# Side-chain swaps in a minibinder against Pseudomonas SycN

The target was SycN, a type III secretion chaperone from Pseudomonas, and the binder was a 68-residue miniprotein.

Target sequence: MRWVDEALVQFCQSQGVSVSAPVADLIQLEFQAWTLHLERHARSLTLWVALELPWHMHYQALNRALALTYSRTGPGLPLRCGWVRDNGLLLFITLGERRVTVPVLEEARRTLSRAREAVLAP

Starting binder: MIKAVTSEDDLSPESKRDRAAFRKERELMELAENDPNIDPEELRGPLNPSTVKSASPETREAILRLIF

In silico complex, binder last:
């Protein structure tokens, strides 16, 4: 079992969900108000969330998201955003496999949850 | 109540669409990250036309093929 699989199993368990090793390349965790996606690649793991927005809020949401990415140039996790034309905005954090630990996964979850709330705030 | 989905076949149509969009965005970002002409600070958000214009010819061509 790779340490990434172990970290993912433990992280999901801490959220109240069991997943089996070997862990699939995708995990979608459906929380009450939002959905967290984890997707593994060759040597990295990305945690991401998609925000569905009314079109009149797209520029506000993008501006807020960009401000969050710039404000995180310090010691925090590397938050990025992407544009999905017809589907809204993506927020994501990519971790190299060496950084995939339970504490880092939890910090990434909290970062995405807080960023989502900040972007969607009235 | 938290539940997990770990198979693409079990994703909702909305989730499949979102995942496809995420994967395209990730591919674009990887192309841009490998280009020394692109300022890393421009990769914190969506690629914009000025960023694509600044790219090396090879990277610009690859990005344009991907989105068109």
């Amino acid at each position: 079992m790779r340490w990434v699989d172990e970290a993912l199993v433990q992280f999901c368990q801490s959220q109240g969900v069991s997943v089996s090793a070997p862990v699939a390349d995708l995990i979608q965790l459906e929380f009450q108000a939002w959905t967290l996606h984890l997707e593994r690649h060759a040597r990295s793991l990305t945690l991401w969330v998609a925000l569905e927005l009314p079109w009149h809020m797209h520029y506000q949401a993008l501006n807020r998201a960009l401000a969050l990415t710039y404000s995180r140039t310090g010691p925090g996790l590397p938050l990025r955003c992407g544009w999905v034309r017809d589907n809204g905005l993506l927020l994501f954090i990519t971790l190299g496999e060496r950084r995939v630990t339970v504490p880092v996964l939890e910090e990434a979850r909290r970062t995405l949850s807080r960023a989502r709330e900040a972007v969607l705030a009235p | 109540m938290i539940k997990a989905v770990t198979s693409e076949d079990d994703l909702s149509p909305e989730s499949k669409r979102d995942r496809a969009a995420f994967r395209k965005e990730r591919e674009l970002m990887e192309l841009a990250e490998n280009d020394p002409n692109i300022d890393p600070e421009e990769l914190r958000g969506p690629l914009n036309p000025s960023t694509v214009k600044s790219a090396s010819p090879e990277t610009r061509e690859a990005i344009l093929r991907l989105i068109f």

The site lay largely on the target's strands, with nearby helices and loops contributing. It mixed nonpolar residues (Trp48, Val84, Leu90) with charged ones (Glu30, Glu39, Arg80). The starting binder paired a short strand with the target's Gln28 and Glu30, laid its first helix across the sheet, and extended a loop to the target's Cys81.

All structures and binding effects here were computed rather than measured, and they may be mistaken.

## 1. Mutant at positions 3 and 6

Swapping lysine 3 to asparagine and threonine 6 to methionine was predicted to hinder binding severely. The binder's Lys3, on the strand, had formed a salt bridge with the target's Glu30, while its Thr6 had only brushed the surface. The mutant could not be placed reliably, so its contacts were unknown. The starting design remained the current lead.

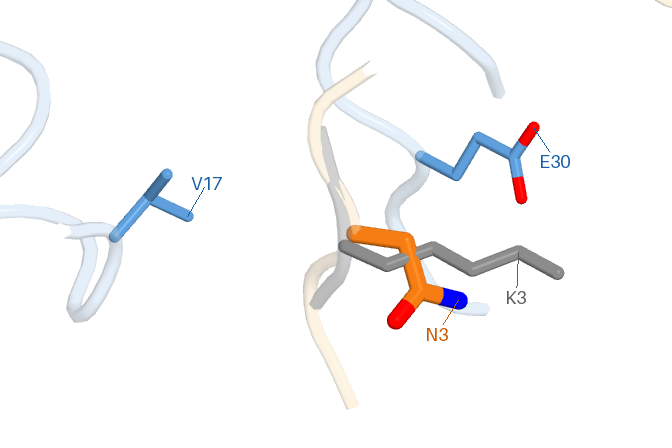
Lysine 3 to asparagine near the target's Val17 and Glu30, with the old side chain gray, the new one orange and target residues blue. Each close-up shows one of several predicted models, with close polar atoms joined by dashes; the discussion ignores those that don't recur across predictions.

## 2. Mutant at positions 2 and 22

Per the model, isoleucine 2 to leucine with phenylalanine 22 to leucine probably impaired recognition badly. The binder's Ile2 had rested against the target's Gln15, Val17 and Phe31, and its Phe22 against Glu39, Thr46, Trp48 and Leu90. Both swaps stayed hydrophobic, so shape may have mattered, but no trustworthy complex emerged to show how.

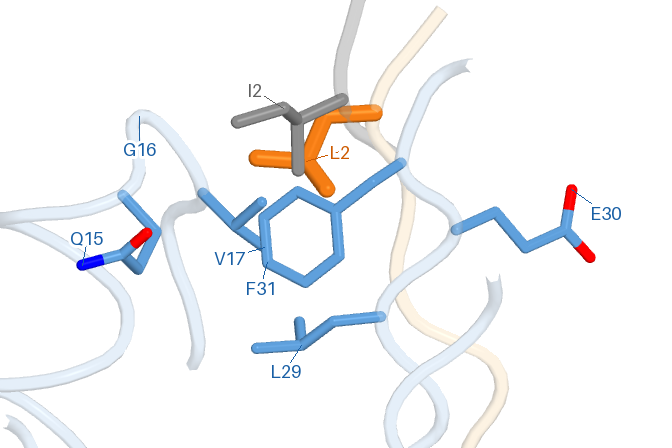
Isoleucine 2 to leucine beside the target's Gln15, Val17 and Phe31.

## 3. Mutant at positions 4, 14 and 25

With alanine 4 to leucine, glutamate 14 to lysine and glutamate 25 to tyrosine, the modelled complex was tighter. The binder's Leu4 reached the target's Val19 as well as Val17, and its Lys14 replaced a like charge near the target's Glu52. On the first helix, Tyr25 kept glutamate's contacts with the target's Gly82 and Leu90, added Val84 and Phe92, and hydrogen-bonded to the Cys81 backbone.

An aromatic ring plausibly suited that nonpolar patch better than a carboxylate, though any of the swaps could have contributed. This mutant became the current lead.

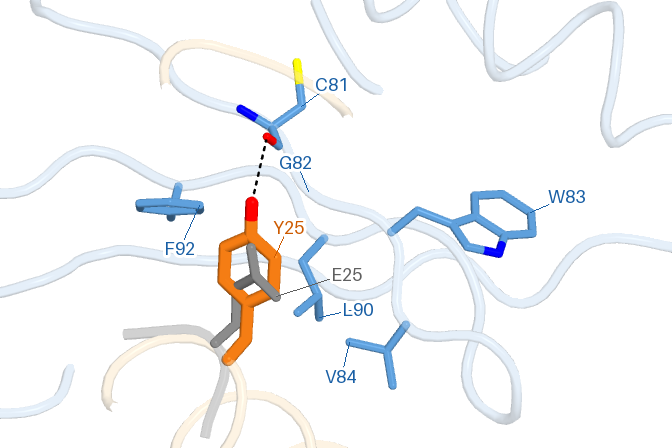
Glutamate 25 to tyrosine among the target's Cys81, Gly82, Val84, Leu90 and Phe92.

## 4. Mutant at positions 3, 8 and 15

The mutant carrying lysine 3 to leucine, glutamate 8 to lysine and serine 15 to glycine was expected to associate far less readily than the current lead. The binder's Leu3 kept the backbone pairing with the target's Glu30, and position 8 lost only a marginal contact. Glycine removed serine's hydrogen bond to the target's Gln28 and might also have loosened the helix.

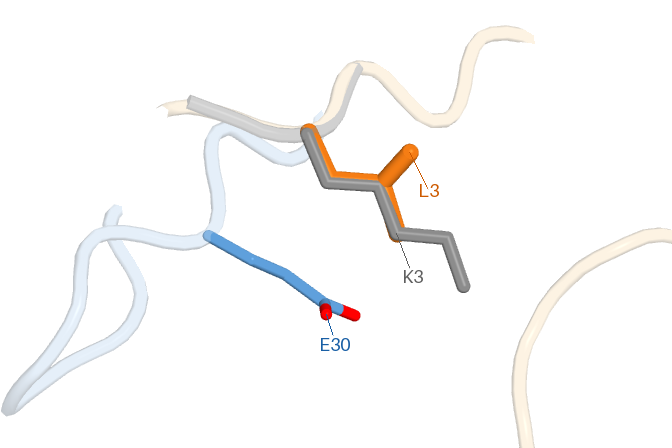
Lysine 3 to leucine next to the target's Glu30.

## 5. Mutant at positions 26 and 44

Predicted affinity stayed about the same with arginine 26 to phenylalanine and arginine 44 to isoleucine. The binder's Phe26 gave up a hydrogen bond to the target's His41 but still lay against it. In the loop, Ile44 traded backbone bonds with the target's Thr69 and Cys81 for one with Arg80. Neither arginine appeared indispensable, but the swaps were not kept.

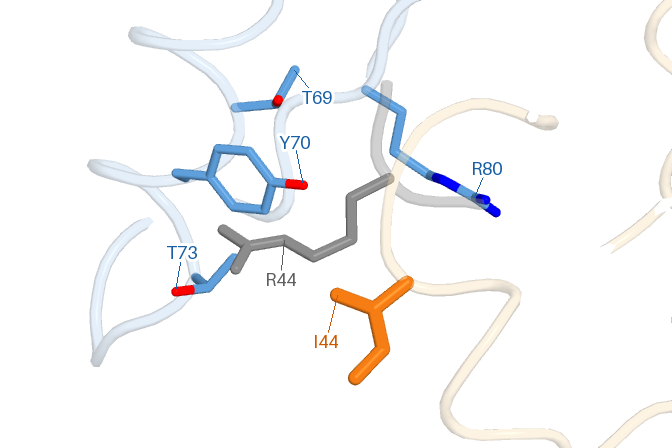
Arginine 44 to isoleucine near the target's Thr69, Tyr70 and Arg80.

## 6. Mutant at positions 3 and 18

Lysine 3 to asparagine with aspartate 18 to leucine was predicted to hinder binding. The binder's Asn3 preserved the contacts with the target's Glu30. Its Leu18 still met the target's Trp48 and Ala50 but could not form aspartate's hydrogen bond to Asn87, a possible cause of the decline.

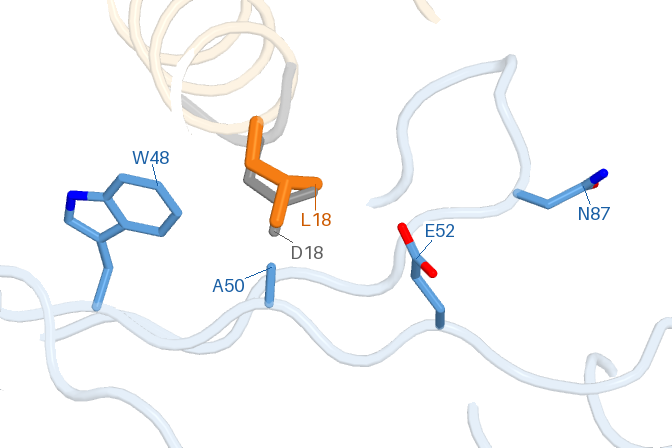
Aspartate 18 to leucine by the target's Trp48, Ala50 and Asn87.

## 7. Mutant at positions 33 and 44

In the model, glutamate 33 to aspartate with arginine 44 to leucine probably impaired recognition. The binder's shorter Asp33 lost the salt bridge to the target's Arg80, although its Glu41 formed one instead. Its Leu44 leaned on the target's Arg80 and Cys81 without arginine's backbone bonds. Unlike isoleucine in mutant 5, it made no replacement bond, which may have mattered.

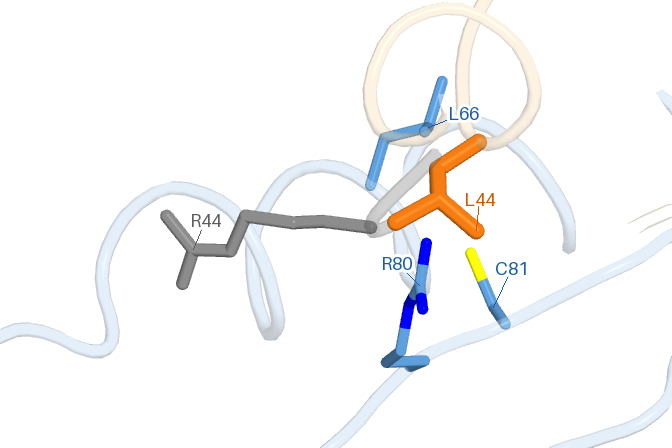
Arginine 44 to leucine near the target's Leu66, Arg80 and Cys81, with the old binder laid onto the new pose.

## 8. Mutant at positions 3 and 68

When lysine 3 to glutamate and phenylalanine 68 to methionine were introduced, the computed complex was about as tight as before. The binder's Glu3 kept its backbone pairing with the target's Glu30 despite the like charges, and its Met68 kept a backbone bond to the target's Arg85. Both positions seemed to work mainly through the main chain. The current lead stood.

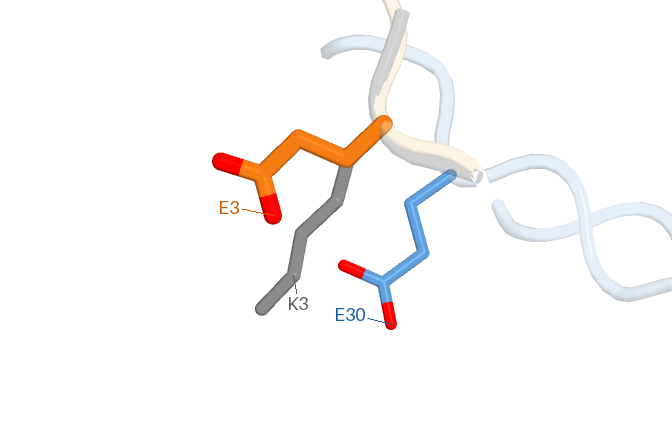
Lysine 3 to glutamate alongside the target's Glu30.

## 9. Mutant at positions 14, 22 and 67

Lysine 14 to threonine, phenylalanine 22 to methionine and isoleucine 67 to valine gave a mutant expected to associate less readily. Each swap cost a contact with the target: Glu52 for position 14, Thr46 for position 22 and Trp83 for position 67. The smaller or slimmer side chains probably covered less surface, and a new salt bridge from the binder's Asp18 to the target's Arg85 did not compensate.

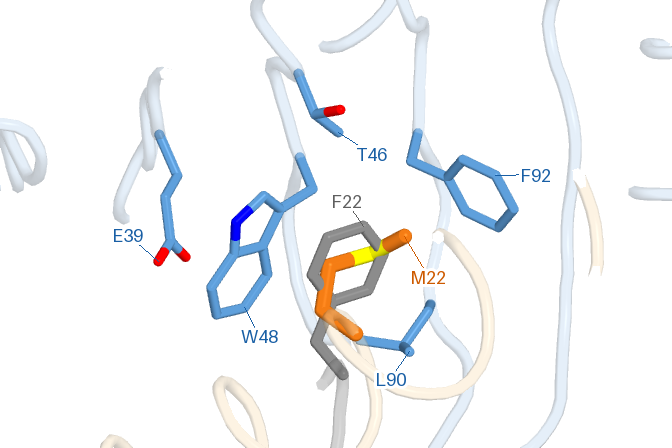
Phenylalanine 22 to methionine among the target's Thr46, Trp48, Leu90 and Phe92.

## 10. Mutant at positions 25 and 45

Predicted affinity fell steeply with tyrosine 25 to glutamate and glycine 45 to glutamate. The binder's restored Glu25 still touched the target's Leu90 and Phe92 but lost Gly82, Val84 and the bond to Cys81. This supported a role for tyrosine, although replacing the loop glycine, itself hardly in contact, could also have strained the backbone.

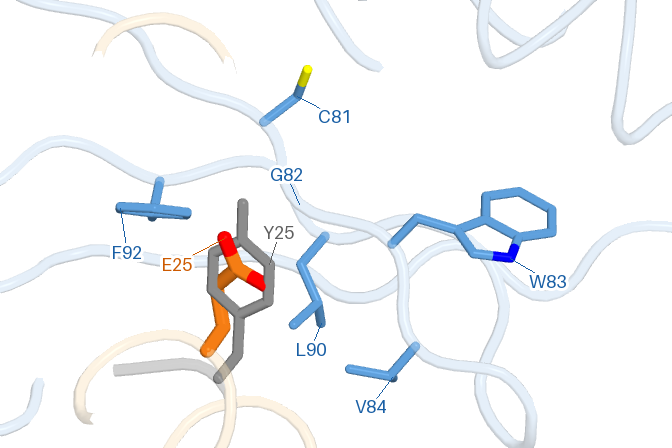
Tyrosine 25 to glutamate near the target's Gly82, Val84, Leu90 and Phe92.

## 11. Mutant at positions 14 and 26

Lysine 14 to phenylalanine with arginine 26 to lysine was predicted to hinder binding greatly. The binder's Lys14 had adjoined the target's acidic Glu52, and its Arg26 had bonded to the target's His41. No dependable pose was found. Losing that bond had been tolerated in mutant 5, so it was unlikely to be the whole explanation.

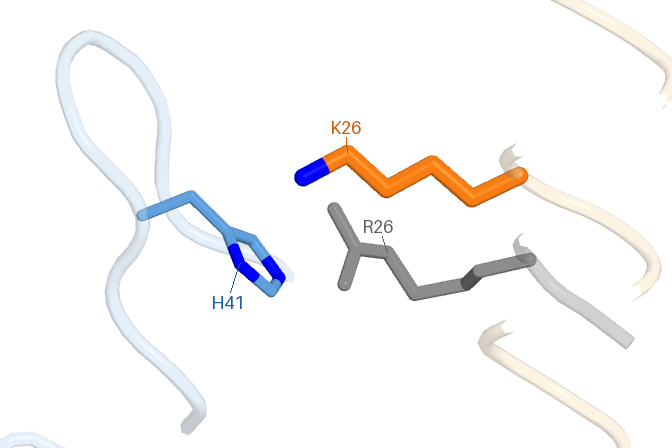
Arginine 26 to lysine beside the target's His41.

## 12. Mutant at positions 56, 65 and 66

According to the model, serine 56 to threonine, arginine 65 to glutamate and leucine 66 to valine probably left recognition intact. Binder position 56 stayed clear of the target. On the third helix, positions 65 and 66 kept their backbone bonds to the target's Arg85, and valine touched the target's Val84 as leucine had. The swaps were not carried forward.

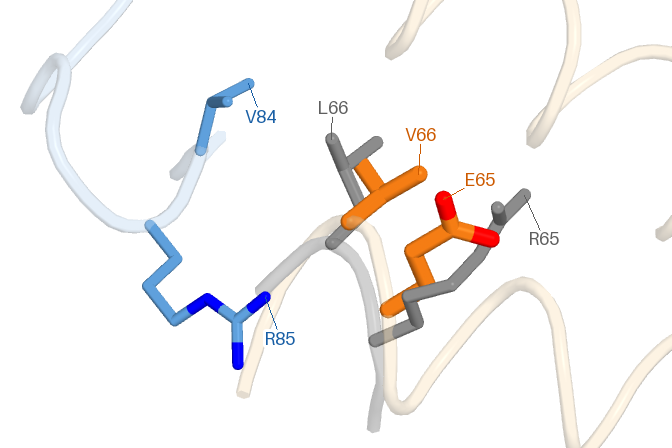
Leucine 66 to valine and arginine 65 to glutamate by the target's Val84 and Arg85.

## 13. Mutant at positions 66 and 68

With leucine 66 to valine and phenylalanine 68 to isoleucine, the modelled complex was tighter. Both positions held their previous contacts around the target's Arg85. Elsewhere, the binder's Pro46 gained the target's Trp83, while its Arg65 lost a backbone bond. These small shifts did not clearly explain the gain. This mutant became the current lead.

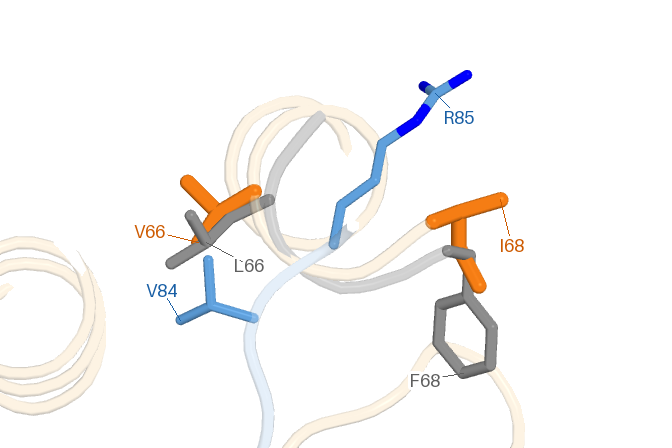
Leucine 66 to valine and phenylalanine 68 to isoleucine near the target's Val84 and Arg85.

## 14. Mutant at positions 26 and 67

The mutant with arginine 26 to asparagine and isoleucine 67 to tyrosine was expected to associate much less readily. The binder's short Asn26 scarcely reached the target's His41. Its Tyr67 only grazed the target's Trp83, which its Pro46 also lost. Tyrosine may have been too bulky for the space isoleucine had filled.

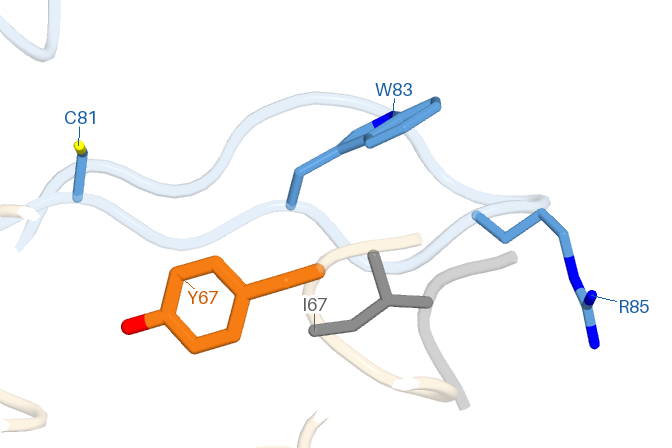
Isoleucine 67 to tyrosine near the target's Cys81, Trp83 and Arg85.

## 15. Mutant at positions 67 and 68

Predicted affinity went down with isoleucine 67 to leucine and isoleucine 68 to arginine. The binder's Leu67 left the target's Trp83 and took over the backbone bond to Arg85 from position 68. The tail had apparently shifted, perhaps because leucine fitted differently or because the new arginine was repelled by the target's.

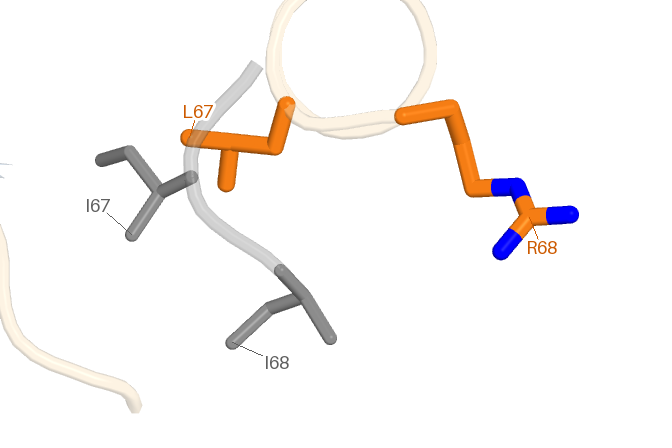
Isoleucine 67 to leucine and isoleucine 68 to arginine, with the old binder laid onto the new pose and no target residue near enough to draw.

## 16. Mutant at positions 8 and 33

Glutamate 8 to lysine with glutamate 33 to lysine was predicted to be roughly binding-neutral, and the current lead stood. Binder position 8 still only skimmed the target's Leu26. The binder's Glu33 had already drifted from the target's Arg80 in this lead, so reversing its charge probably cost little. The result also shifted suspicion in mutant 4 toward positions 3 and 15.

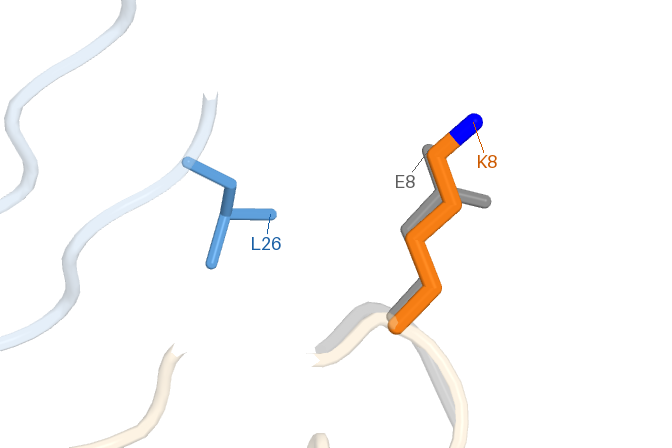
Glutamate 8 to lysine near the target's Leu26.

## 17. Mutant at positions 47 and 68

Per the model, leucine 47 to proline with isoleucine 68 to phenylalanine probably enhanced recognition greatly. Binder position 47 made no lasting contact before or after, and the restored Phe68 kept the backbone bond to the target's Arg85. However, the binder's Glu33 regained its salt bridge to the target's Arg80, and its Arg44 engaged the target's Tyr70 and the Cys81 backbone.

Proline restricts backbone rotation and may have steadied the loop, though it was never tested alone. This mutant became the current lead.

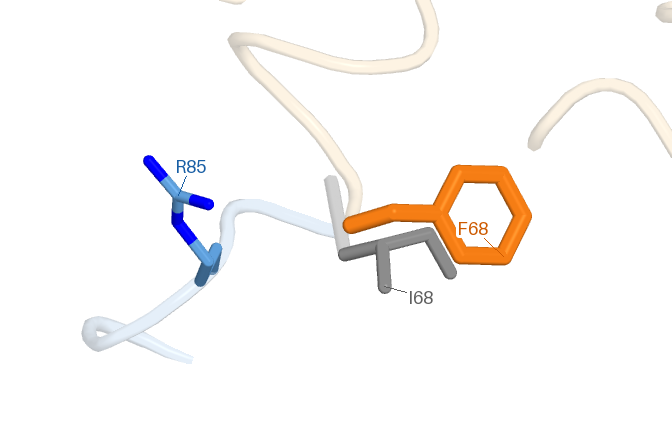
Isoleucine 68 to phenylalanine beside the target's Arg85.

## 18. Mutant at positions 4, 15 and 25

When leucine 4 to valine, serine 15 to alanine and tyrosine 25 to isoleucine were introduced, the computed complex was far weaker. The binder's Val4 exchanged the target's Val19 for Leu29, and its Ile25 no longer reached the target's Trp83. Its Ala15 could not bond to the target's Gln28. Alanine favors helices, so the missing hydroxyl was a better common suspect with mutant 4 than helix loosening.

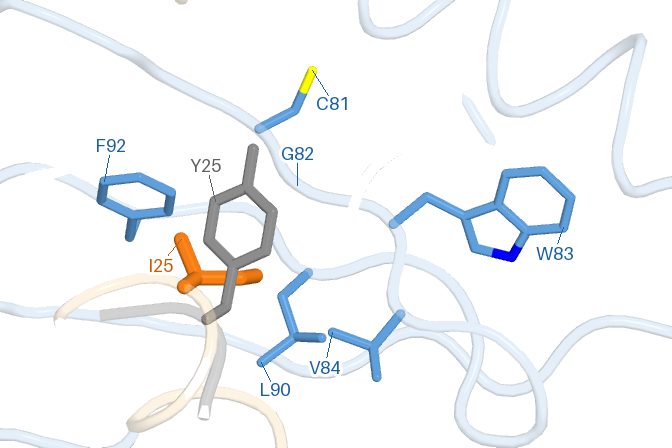
Tyrosine 25 to isoleucine among the target's Gly82, Trp83, Val84, Leu90 and Phe92.

## 19. Mutant at positions 4, 25 and 65

Leucine 4 to proline, tyrosine 25 to phenylalanine and arginine 65 to serine gave a mutant expected to associate far less readily. Its placement was too uncertain to yield contacts. The binder's Leu4 had covered the target's Val17 and Val19, and proline, lacking an amide hydrogen, could have disrupted the strand. Position 25 lost its hydroxyl, while position 65 had been only marginally in contact.

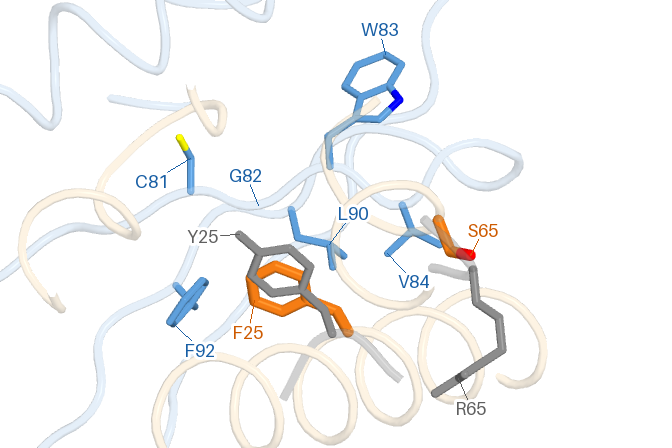
Tyrosine 25 to phenylalanine and arginine 65 to serine, with the target's Cys81, Trp83, Val84 and Phe92 among the residues drawn.

## The final design

Mutant 17 was the best overall, with a confidently modelled interface and predicted binding far better than the start. It carried alanine 4 to leucine, glutamate 14 to lysine, glutamate 25 to tyrosine, leucine 47 to proline and leucine 66 to valine.

Final binder: MIKLVTSEDDLSPKSKRDRAAFRKYRELMELAENDPNIDPEELRGPPNPSTVKSASPETREAILRVIF

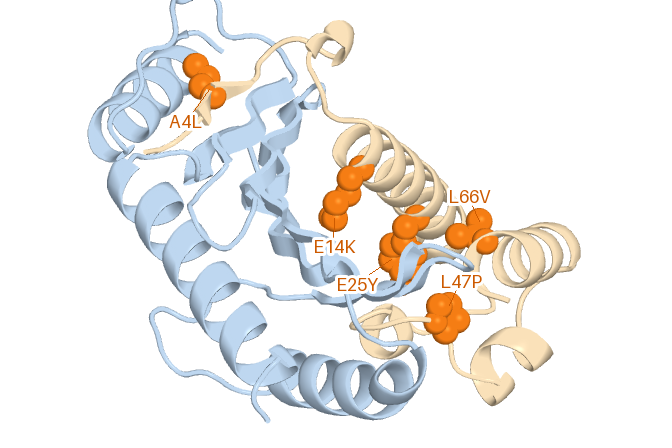
The whole final complex, with the target pale blue, the binder pale orange and the side chains that differ from the start as orange spheres.

## What the predictions favored

Because swaps always came in groups, these preferences were inferred. The predictions favored a nonpolar core, with the binder's Phe22 against the target's Trp48 and its Tyr25 across the target's Gly82, Val84, Leu90 and Phe92. They also favored an intact strand, with the binder's Ile2 and Leu4 against the target's Val17.

Around that core, the preferred binder had Lys14 near the target's Glu52, Ser15 bonded to Gln28, Asp18 bonded to Asn87, and arginine or phenylalanine at position 26 against His41. Its Arg19 and Arg23, never varied, paired with the target's Glu39. A loop bearing Pro46 and Pro47 ran past the target's Cys81, and the binder's Ile67 met the target's Trp83. Binder positions 8, 56, 65 and 68 tolerated some change.

The predictions argued against shrinking the binder's aromatic anchors, returning an acid to position 25, removing the polar groups at 15 and 18, reshaping Ile67, or putting proline in the strand.